Engineer: The target is the transcriptional regulator Zur from Fastidiosibacteraceae: MSSSKNSLATIESFCLKHNIKLTRLRKEVLTLFIEQASPISAYELLDLINKAQTIEKTATEEKASKHYNIMSIYRVLDFLQQSALIHKLHTSNRYSLCCHPEKKMCQLLICTTCGQKTELHHELLDKTLEELTQKSGFQIAAHTIEITGLCRNCVSTLS

The starting minibinder is: SWPVDRQARRFLEKIQKKGYSLRQFETPANMGVLIIRFQRFAKLAGLHPSPEEAKRLLKKQMRELMQ

Analyst: Every structure and change in binding here is computed, not measured.

Engineer: The binder's K18, in helix 1, forms a salt bridge with target E56. Its R37, in helix 3, pairs with target E61 and hydrogen-bonds to the backbone of A52, I55 and E56. How is binding affected by K18N plus R37W?

Analyst: Negatively, the predictions say. No reliable pose emerges. Losing both positive charges beside glutamates may hurt, as may tryptophan's bulk, but neither mutation is isolated.

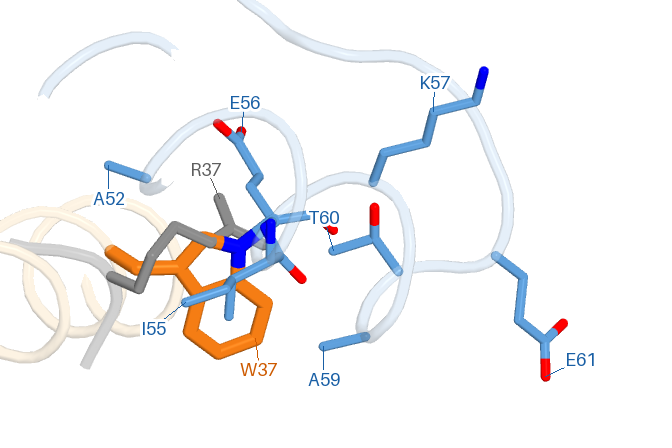
R37W near target A52, I55, E56 and E61, with the old side chain gray, the new one orange and target residues blue. Each close-up shows one of several predicted models, with close polar atoms joined by dashes; a bond that most other predictions lack is treated as absent in the text.

Engineer: Binder I36, in helix 3, rests against target E28, T31 and L32, while K55, in helix 4, pairs with target E35. True or false: I36M with K55H strengthens binding.

Analyst: False; predicted binding weakens, and the pose is uncertain. Methionine may fit less snugly, or the mostly neutral histidine may forfeit the salt bridge.

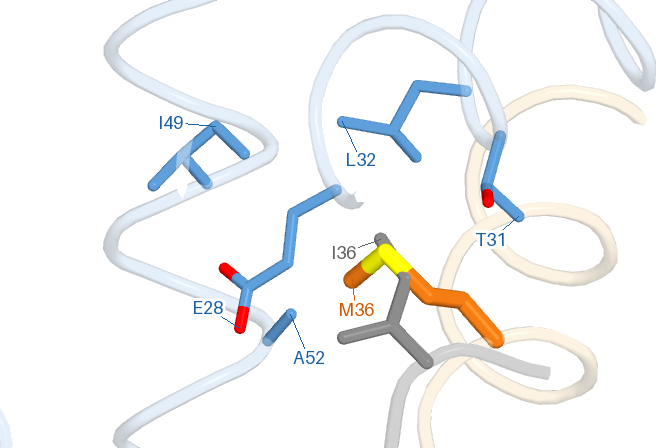
I36M beside target E28, T31 and L32.

Engineer: Binder L44, in helix 3, touches target T58. Is L44K likely to make the binder stickier?

Analyst: Yes, likely stickier, so this becomes the running best. The lysine only grazes target E61, and binder R37 loses its hydrogen bond to target A52. Positive charge may suit this glutamate-rich stretch.

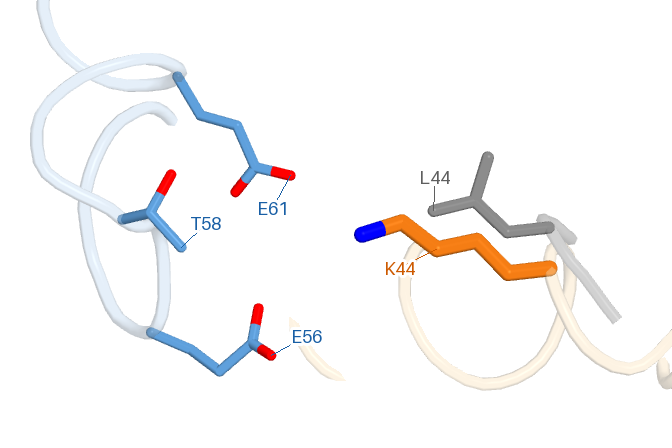
L44K near target E56, T58 and E61.

Engineer: Binder K18 now touches target E56 and hydrogen-bonds to K57's backbone; K43, in helix 3, has no steady partner. Is K18R with K43R bad news for binding?

Analyst: No, it's predicted good news, and both carry forward. R18 brushes target T54 through K57, while R43 lies against target R24 despite their like charges. These contacts don't explain the gain.

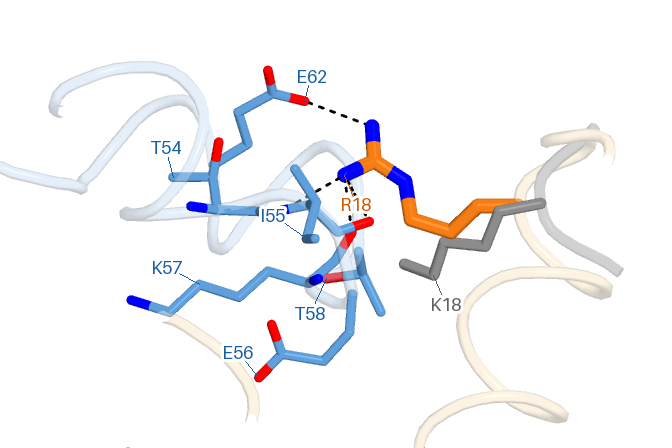
K18R alongside target T54, I55, E56 and K57.

Engineer: Say we put I15L into the binder's helix 1, where isoleucine touches target E56. Gain, loss, or no real change?

Analyst: A predicted loss. Leucine touches the same residue, so the contacts offer no explanation.

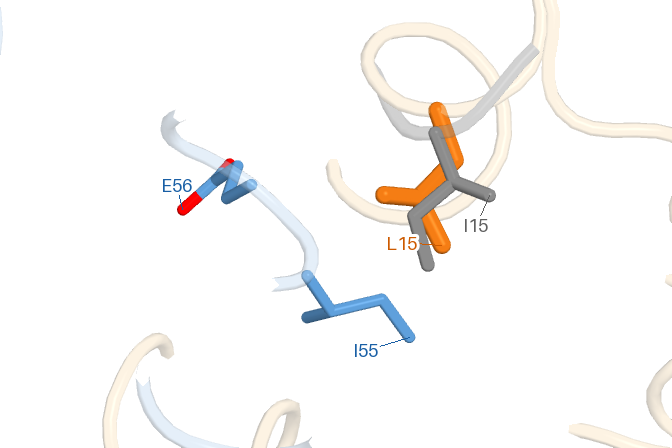
I15L beside target I55 and E56.

Engineer: Binder N30, in helix 3, hydrogen-bonds to target K51. How does N30M affect binding?

Analyst: It doesn't, really, in the predictions, so N30 stays. Methionine lies against that lysine, perhaps replacing the hydrogen bond with comparable nonpolar contact.

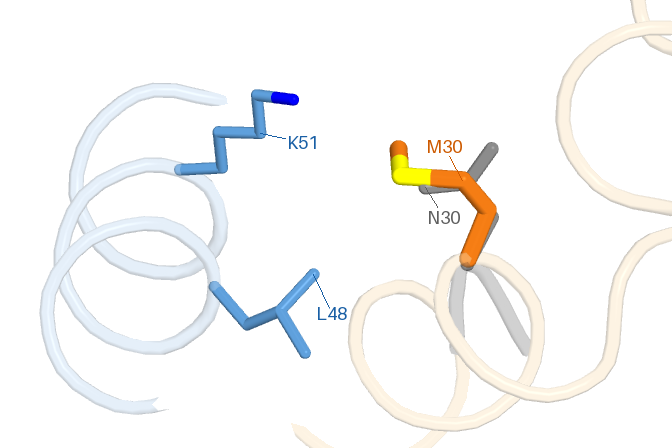
N30M near target L48 and K51.

Engineer: Binder P28, early in helix 3, only skims target E35 and Q36. True or false: P28D strengthens binding.

Analyst: False; modelled binding gets much weaker, with no dependable pose. Proline may help shape the start of the helix, and aspartate could also repel target E35.

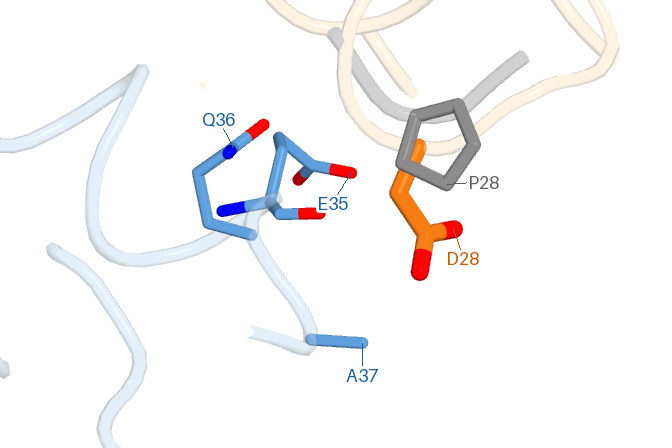
P28D near target E35, Q36 and A37.

Engineer: Binder F11, in helix 1, leans on target E56. Is F11K likely to make it stickier?

Analyst: No, likely less sticky. Lysine finds no steady partner, and the binder shifts, losing contacts that other residues make with target L48, K51 and I55. The ring may help hold the binding geometry.

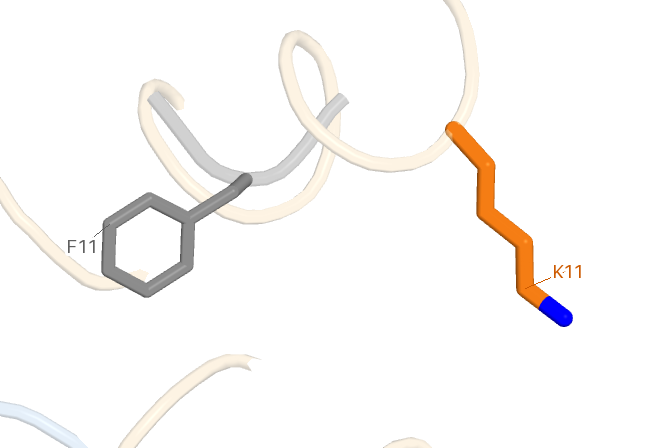
F11K, with the old binder laid onto the new pose and no target residue close enough to draw.

Engineer: Binder R37 now touches target I55 and pairs with E56. R40, also in helix 3, pairs with target E28 and hydrogen-bonds to Q53. Is R37Q with R40P bad news?

Analyst: Yes, very bad news for predicted binding, and no trustworthy pose remains. Both salt-bridging charges go, and proline probably disrupts the helix, though the blame can't be divided.

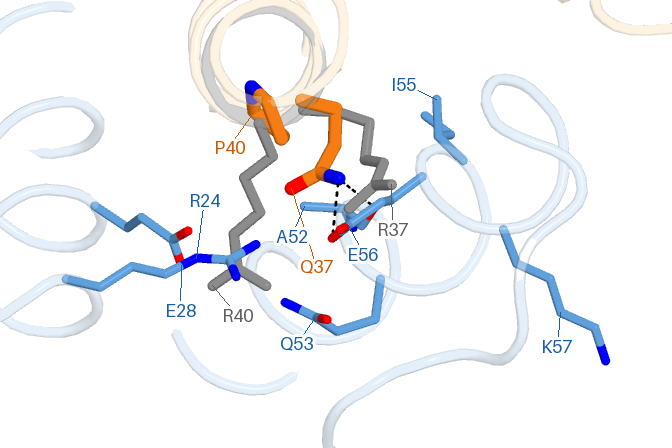
R37Q and R40P among target E28, Q53, I55 and E56.

Engineer: Binder F25, in helix 2, sits against target I55. Say we make F25M: gain, loss, or no real change?

Analyst: A computed loss. Methionine has no lasting target contact, and binder F11, A29 and N30 lose contacts too. Those wider changes may matter more than the local one.

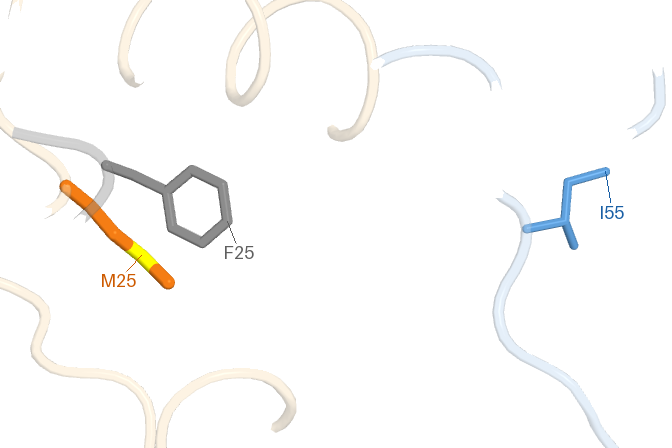
F25M beside target I55.

Engineer: Binder L34, in helix 3, hardly reaches target I55. How is binding affected by L34K?

Analyst: Very negatively, by prediction, and the pose is unresolved. So slight a contact doesn't explain that; leucine may support the binder's own core, where a charge would be costly.

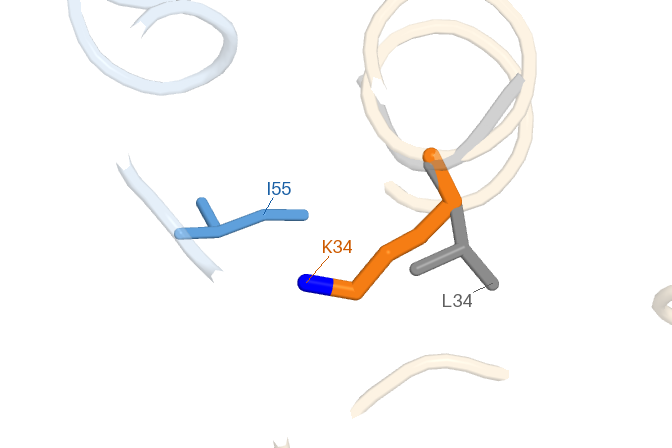
L34K near target I55, with the mutant laid onto the earlier design's pose.

Engineer: Binder E52, in helix 4, touches target S7 and hydrogen-bonds to L8's backbone. True or false: E52K strengthens binding.

Analyst: False; binding is expected to weaken. Lysine keeps neither contact, plausibly because it cannot accept a backbone hydrogen bond as glutamate can.

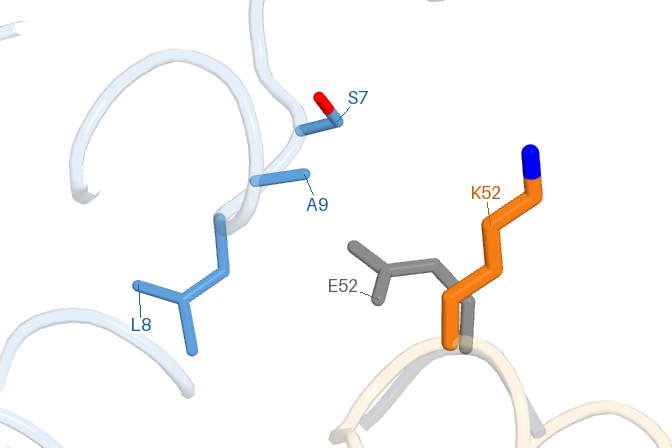
E52K near target S7, L8 and A9.

Engineer: Back at binder P28, with its light touch on target E35 and Q36, is P28S likely to be stickier?

Analyst: No, likely far less sticky, although serine hydrogen-bonds to target E35's backbone. Since neutral and acidic replacements both fare badly, proline's rigidity probably matters.

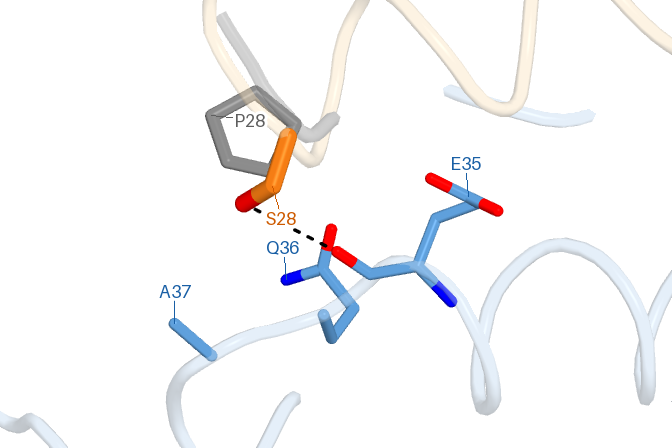
P28S beside target E35, Q36 and A37.

Engineer: Binder Q24, in helix 2, has no stable target contact, and R43 lies against target R24. Is Q24E with R43K bad news?

Analyst: No, neither good nor bad in the predictions, and the running best stands. Neither new residue holds a target contact, suggesting that touching R24 adds little.

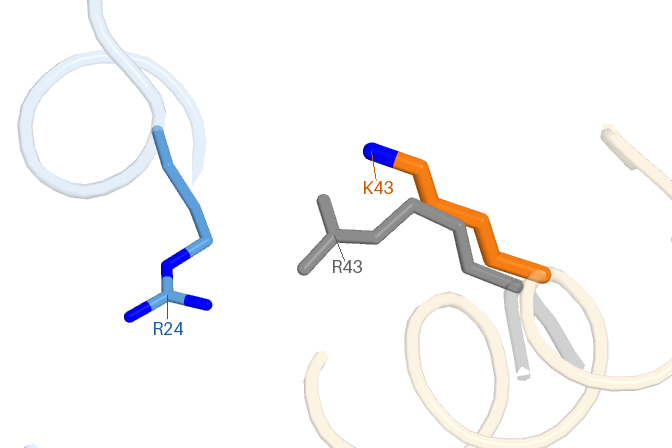
R43K near target R24.

Engineer: Say we replace the binder's ring against target I55 through F25E. Gain, loss, or no real change?

Analyst: No real predicted change, so F25 stays. Glutamate makes no steady contact, while binder R40 gains packing against target Q53. The contacts don't settle why glutamate is tolerated when methionine isn't.

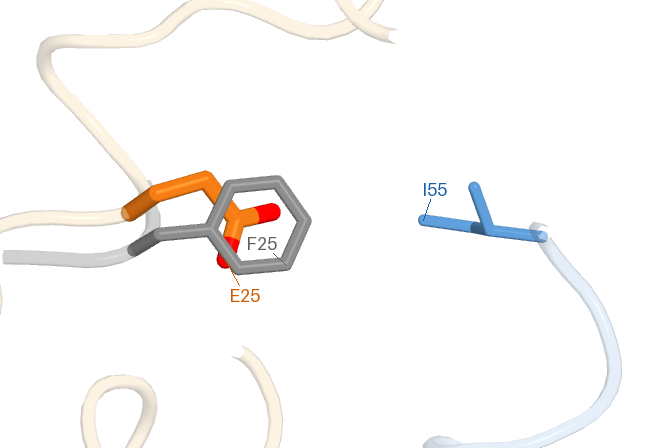
F25E beside target I55.

Engineer: Binder F11 rests on target E56, and L34 grazes target I55. How do F11H and L34M together affect binding?

Analyst: Negatively, as modelled. Histidine just brushes target E56, methionine has no steady partner, and binder R37 loses its salt bridge. Either mutation could be loosening the hydrophobic packing.

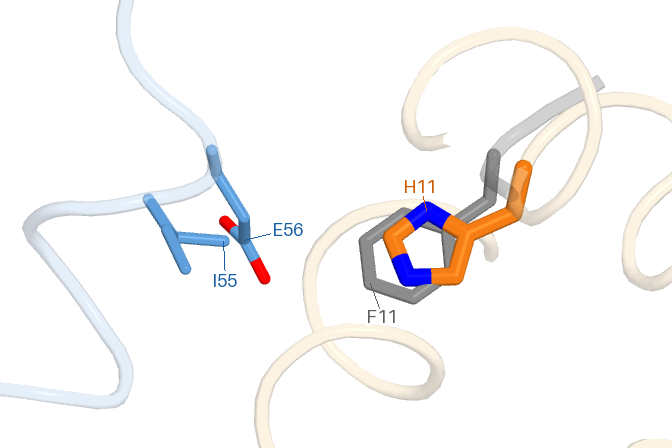
F11H near target I55 and E56.

Engineer: Binder R37 still lies against target I55 and forms a salt bridge with E56. True or false: R37A strengthens binding.

Analyst: True, predicted binding improves greatly, making this mutant the running best. Alanine nestles against target A52, I55 and E56, while binder F11 and K14 reach target A59. A small side chain probably allows a closer fit, outweighing the lost salt bridge.

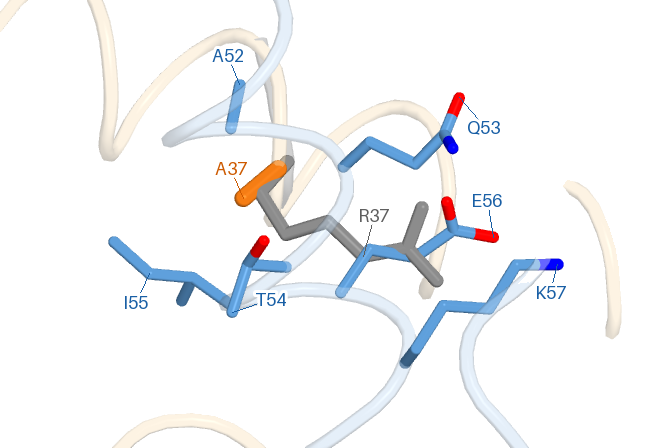
R37A among target A52, I55 and E56.

Engineer: Binder R18 now touches target T58 and pairs with E61, while binder E52 still holds target S7 and L8. Is R18K with E52K likely to be stickier?

Analyst: No, likely unchanged, so neither is kept. K18 retains target T58 without the salt bridge, and K52 loses its contacts. It's unclear why this pair is tolerated when E52K alone hurts the earlier design.

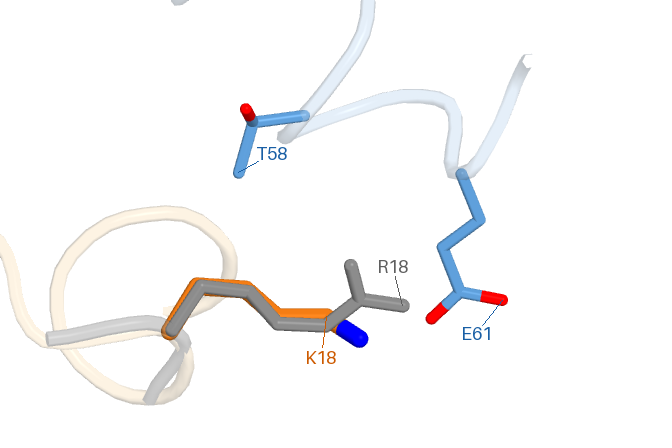
R18K near target T58 and E61.

Engineer: Which design is best overall?

Analyst: The one carrying K18R, R37A, K43R and L44K, with a confident modelled interface and far better predicted binding than the start: SWPVDRQARRFLEKIQKRGYSLRQFETPANMGVLIIAFQRFARKAGLHPSPEEAKRLLKKQMRELMQ

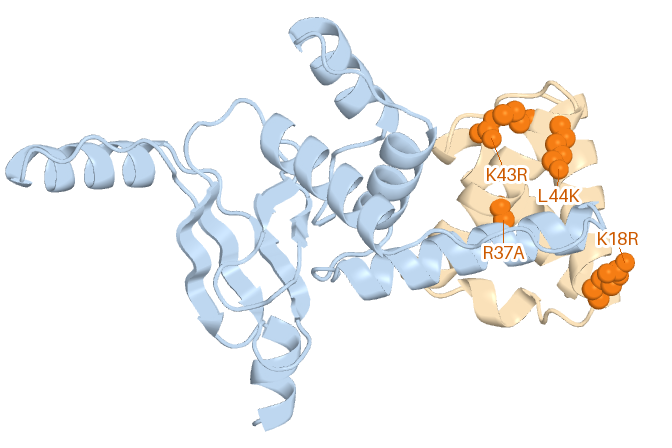
The final complex, with the target pale blue, the binder pale orange and side chains that differ from the start as orange spheres.

Engineer: What does this target want from a binder?

Analyst: The predictions favor close nonpolar packing along the binder's helix 3: V33 against target L48, K51 and A52, I36 against target E28, L32 and A52, and above all a small alanine at 37. Binder F11, I15, Y20 and F25 gather around target I55.

They also favor positive side chains facing the target's glutamates. Binder R18 pairs with target E61, R40 with target E28 and E56, K44 with target E56 and E62, and K55 with target E35, though only K44's benefit is isolated. Binder E52 adds a hydrogen bond to target L8's backbone.

They favor keeping the binder's proline at 28, leucine at 34, phenylalanine at 11 and isoleucine at 15, even where target contact is light. They disfavor lysine at 11 or 34, a long side chain at 37 and, probably, proline in the middle of helix 3.